Scientist: The target is Ribonuclease HII from the Microgenomates group, with the sequence MKFPNFSEEKKLWRKGIVYVIGVDEVGRGCFAGPVVAAAVIFKKGYKLDGGLLSKINDSKLVAPKLRKILSEEIKRKVLSFAISKVGISTINKIGIGKATQKAMRKCIMATIKRTTNQAKNRSLIFVLADGFHIRYIRGVGLSHQKGIIKGDQKSISIAAASIIAKVYRDKLMKKLNRKYPGYGFSRNKGYGTKYHQKAMRKYGLSDIHRTSFNLNKFL

The starting minibinder is RPFTPEELDSYTDRADRYVESDSDSAEQQRGFAELRQEVIDAAAEKDPANPVENDDPADLYAVLTGL

Every effect on binding here is a model's prediction, with no assay behind it.

What does S23L do in the binder?

Colleague: S23 sits in a loop, and its contacts are unknown because the starting design cannot be placed reliably on the target. The substitution is predicted to be neutral. The placement stays uncertain with leucine, so the starting design is kept.

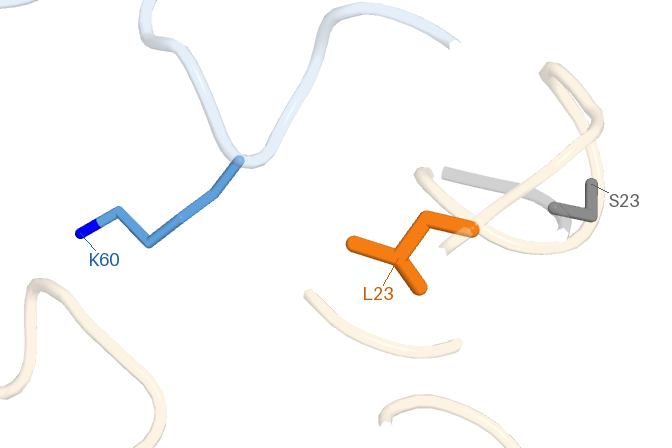
S23L near target K60, with the old side chain in gray, the new one in orange and the target's residues in blue. Only one of the repeated predictions is pictured each time, with dashes for its possible hydrogen bonds; the text counts only contacts that most of the models share.

Scientist: What about T12L, in the binder's first helix?

Colleague: T12 likewise has no contacts that can be trusted. With leucine the modelled interface improves, making this the best design so far. The binder now has a defined placement, with L12 against target K194. Leucine probably offers a useful nonpolar surface to the hydrocarbon part of that lysine.

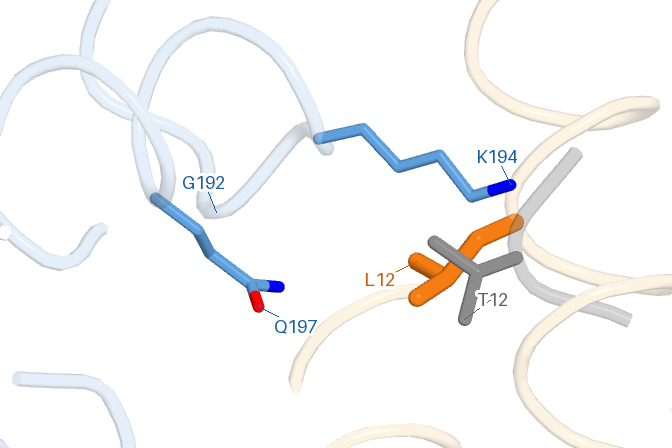
T12L with target G192, K194 and Q197.

Scientist: With L12 carried forward, how does D16N fare?

Colleague: Binder D16, a turn along the same helix, rests on target T193 and hydrogen-bonds to the backbone of K194. The candidate ranks far lower and no longer has a reliable placement. Asparagine is nearly the same size but uncharged, which suggests that this site depends on the carboxylate, a strong acceptor for a backbone NH.

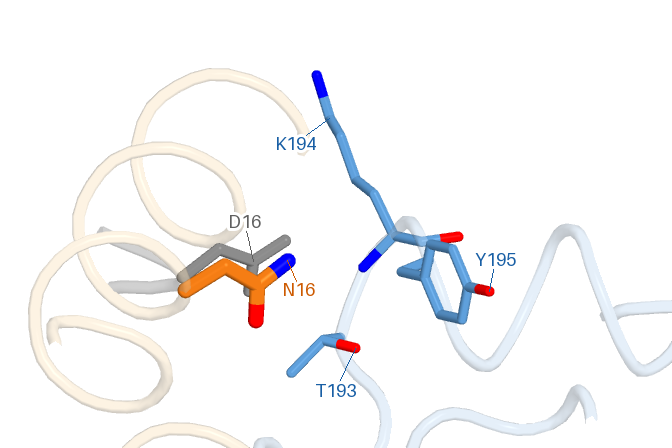
D16N laid onto the earlier design's pose, with target T193, K194 and Y195.

Scientist: And T65I, in the third helix?

Colleague: Binder T65 lies against target F31 and F218, and its backbone hydrogen-bonds to K217. The modelled interaction is about as strong as before, so threonine stays. Isoleucine touches both rings, but the hydrogen bond disappears, as does the contact of binder L67 with target N214. Any gain from extra nonpolar surface may be offset by those losses.

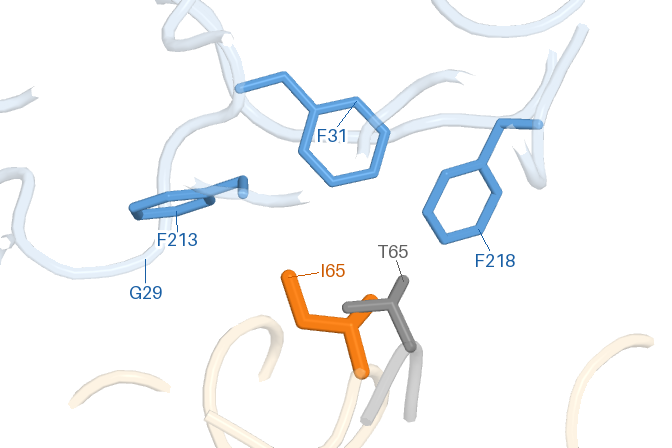
T65I with target G29, F31, F213 and F218.

Scientist: What happens with A62L in that helix?

Colleague: Binder A62 only grazes target G29. The substitution is predicted to be beneficial, and T12L+A62L becomes the best design so far. Leucine sits against target G29 and F213, probably filling space that a methyl group cannot reach. Elsewhere, binder D59 gains a salt bridge to target R28, while binder E53 loses contact with target F132.

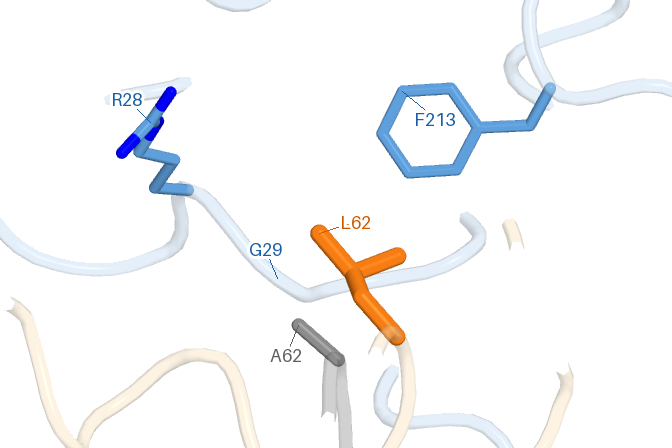
A62L with target R28, G29 and F213.

Scientist: How does R30K compare with that design?

Colleague: Binder R30, in the second helix, brushes target M1 and L61. The ranking hardly moves, and arginine is retained. Lysine has no lasting partner; binder A58 gains contact with target Y191, and binder D55 loses target F132. The arginine's light contacts seem to contribute little in this pose.

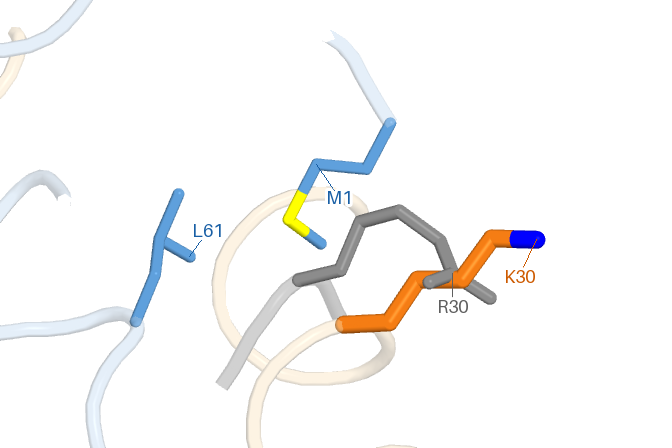
R30K with target M1 and L61.

Scientist: What does D9L do in the first helix?

Colleague: Binder D9 forms a salt bridge with target K194. Replacing it is expected to hurt. Leucine makes no consistent contact with the target, so the likely cost is a charge pair lost with no packing in return. The same lysine apparently suits a nonpolar neighbor at binder position 12 and an acid at position 9.

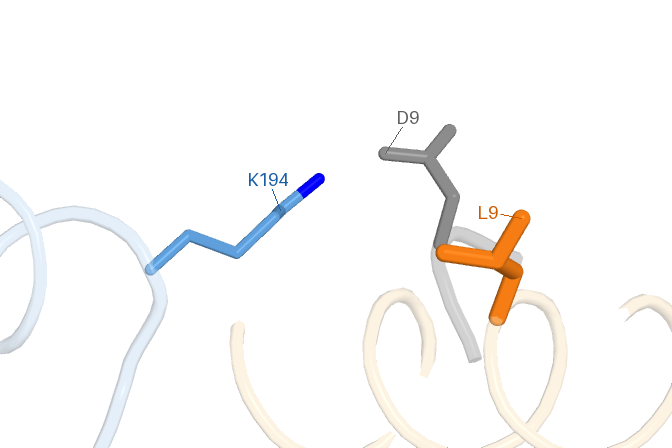
D9L with target K194.

Scientist: And Q29W, in the second helix?

Colleague: Binder Q29 leans on target L61. The predicted effect is neutral, so glutamine remains. Tryptophan only skims target R67, suggesting that its large ring finds no pocket to fill.

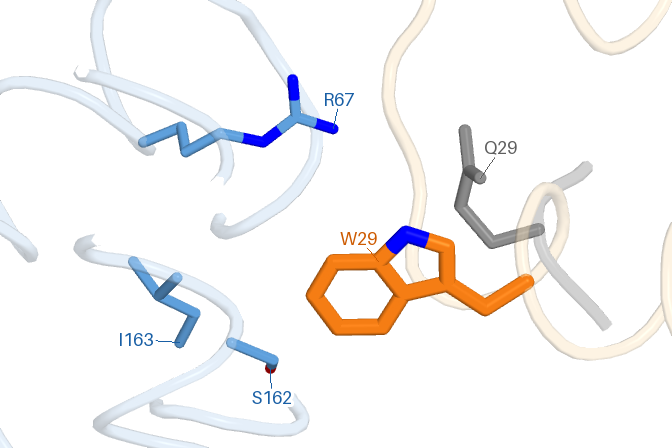
Q29W with target R67, S162 and I163, the old binder laid onto the new pose.

Scientist: What about D22S, in the loop after the first helix?

Colleague: Binder D22 has no persistent target partner in this design. With serine the modelled interaction gets weaker. S22 lightly touches target P64, and binder Q29 gains a hydrogen bond to the backbone of target K60, so the contacts do not explain the result. Aspartate may help shape the loop.

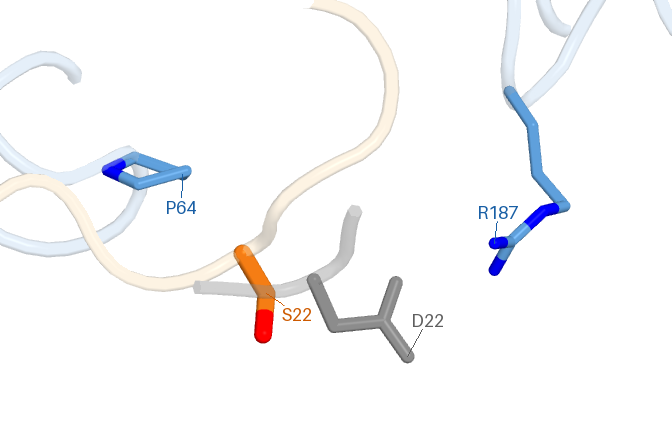
D22S with target P64 and R187.

Scientist: How does D24N fare in the same loop?

Colleague: Binder D24 rests against target A63. This candidate ranks about level with the best design so far and is not carried forward. Asparagine makes glancing contacts with target A63 and P64, so the negative charge seems dispensable here.

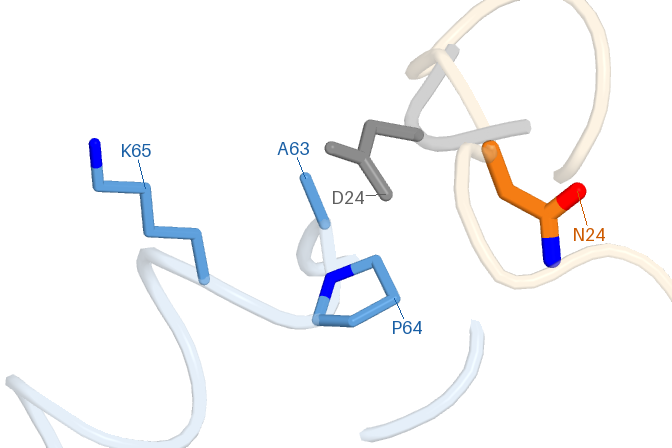
Binder D24N with target A63, P64 and K65.

Scientist: Back at binder position 16, what does D16S do?

Colleague: It replaces the aspartate that meets target T193 and the backbone of K194. The modelled interface deteriorates sharply, and the binder's placement becomes uncertain. Serine and asparagine can both form hydrogen bonds, yet neither stands in for aspartate, which points to a need for its charge and geometry.

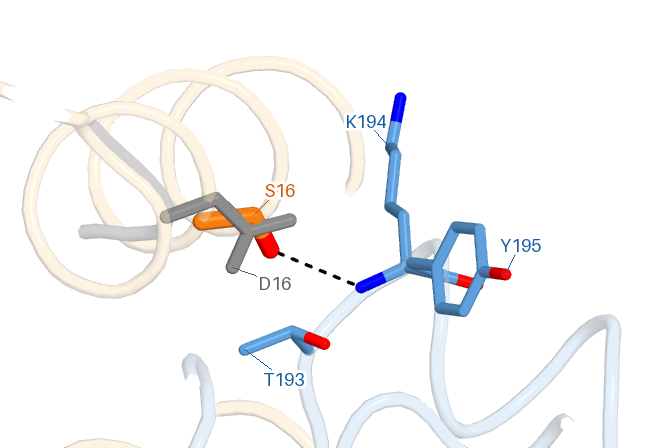
D16S with target T193, K194 and Y195.

Scientist: And L12V?

Colleague: Binder L12 lies along target K194. Valine is predicted to be deleterious. It still touches K194, and binder V19 gains contact with target T193, but binder D24 and D55 lose target A63 and F132, respectively. Like the original threonine, valine is short and beta-branched, so leucine may both reach better and support the helix better.

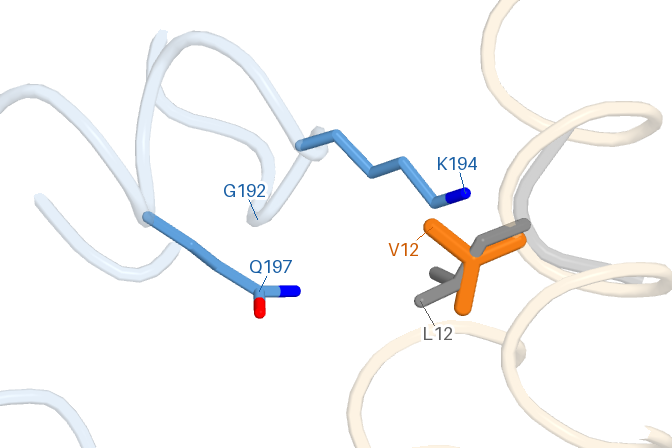
L12V with target G192, K194 and Q197.

Scientist: What does T65M do?

Colleague: Binder T65 touches target F31 and F218, with its backbone bonded to K217. The modelled interface neither improves nor deteriorates appreciably, and threonine stays. Methionine keeps F218 and the hydrogen bond but trades target F31 for Q197, while binder L67 loses target F213. As with isoleucine, a larger side chain seems to rearrange contacts without a net gain.

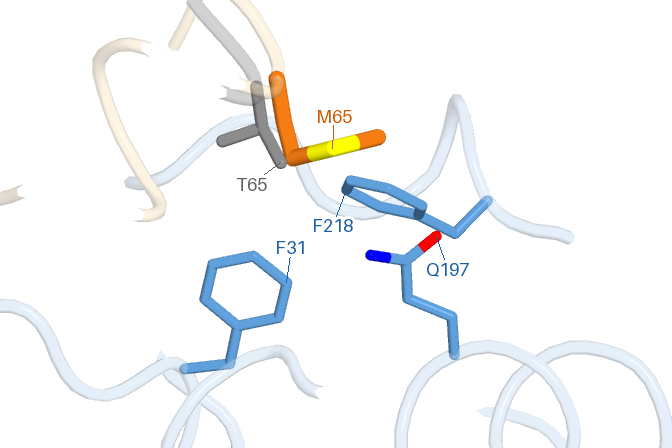
T65M with target F31, Q197 and F218.

Scientist: What about R36L, in the second helix?

Colleague: Binder R36 sits close to target K60, another positive charge. The modelled interaction gets much stronger, and T12L+A62L+R36L is now the best design so far. Leucine itself has no stable target contact, but the binder shifts. Its D22 meets target P64, its S23 backbone hydrogen-bonds to target R67, and its S25 hydrogen-bonds to target S162. Binder E20 gives up target N188 and T193, including a hydrogen bond to the latter. Relieving the repulsion probably allows this new fit.

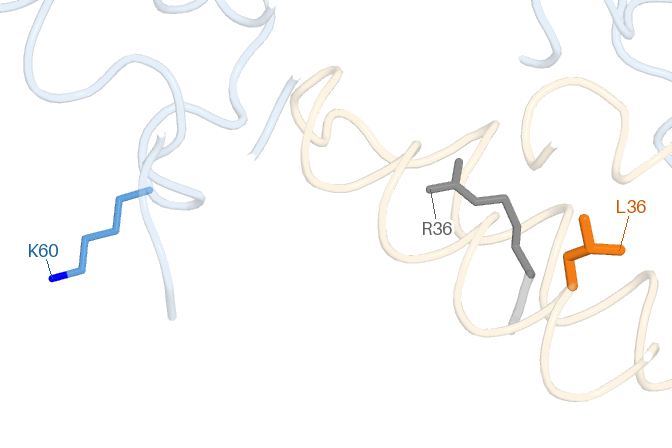
R36L with target K60.

Scientist: In that shifted design, how does D22V fare?

Colleague: Binder D22 now sits against target P64, with a backbone hydrogen bond to R67. The substitution is expected to hurt badly. Valine holds neither contact, and binder S25 loses its bond to target S162, although binder E20 regains its packing and hydrogen bond with target T193. Since serine also ranks lower in the earlier design, aspartate may support a loop conformation that neither replacement maintains.

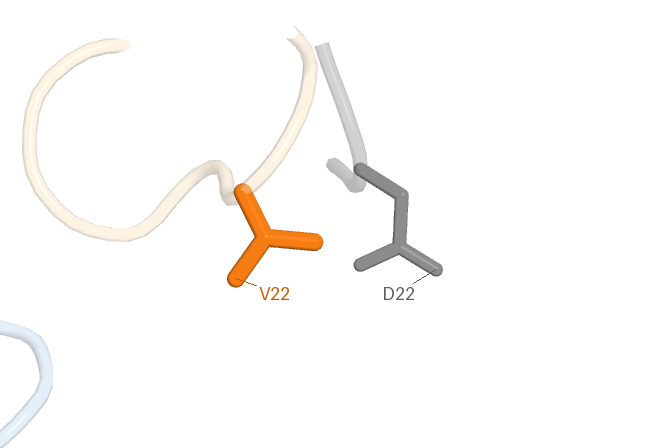
D22V, with the old binder laid onto the new pose and no target residue close enough to be drawn.

Scientist: And Q29E?

Colleague: In the shifted pose, binder Q29 just reaches target D24, D130 and D152. The substitution is predicted to be neutral and is not kept. Glutamate puts a negative charge near those acids, which would ordinarily be unfavorable; the contacts do not explain why no clear penalty appears.

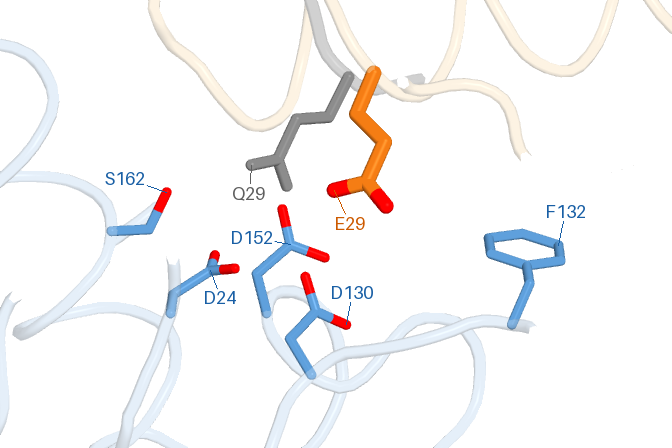
Q29E with target D24, D130, F132, D152 and S162.

Scientist: Which design ranks highest overall?

Colleague: T12L+A62L+R36L, which ranks far higher than the start and has a confidently predicted interface. Its sequence is RPFTPEELDSYLDRADRYVESDSDSAEQQRGFAELLQEVIDAAAEKDPANPVENDDPADLYLVLTGL

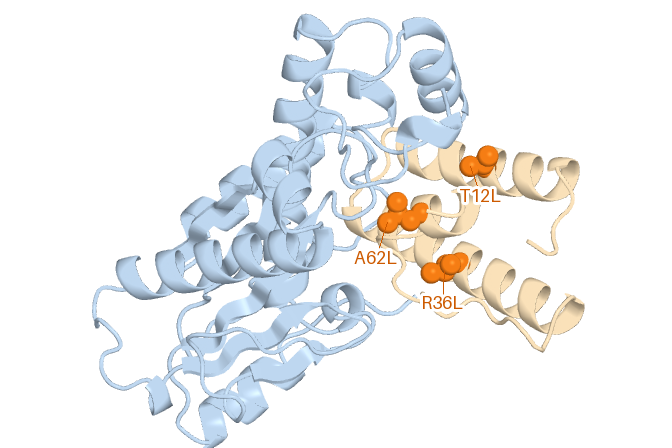
The whole final complex, with the target in pale blue, the binder in pale orange and the side chains changed by T12L+A62L+R36L as orange spheres.

Scientist: So what does this target want from a binder?

Colleague: The predictions favor a first helix built around target T193 and K194, with binder D16 bonding to the backbone, D9 and D13 pairing with the lysine's charge, and L12 packing beside it. In the third helix they favor leucine over alanine at position 62, against target G29, F31 and F213. Binder T65 and L67 extend that patch to target F218, though enlarging position 65 brings no gain.

The modelled interface also uses aromatic binder F32 and Y61 against target Y191, acidic D56 and D59 against target R28, and polar S25 and Q28 bonding to target S162 and K166, respectively. No candidate tests those positions individually.

The predictions favor keeping aspartate at binder position 22, by target P64 and R67, and uncharged leucine at position 36. Binder positions 24, 29 and 30 tolerate the substitutions tried. What the predictions disfavor is arginine at 36 near target K60, a short beta-branched residue at 12, and giving up the binder's aspartates at 9, 16 or 22.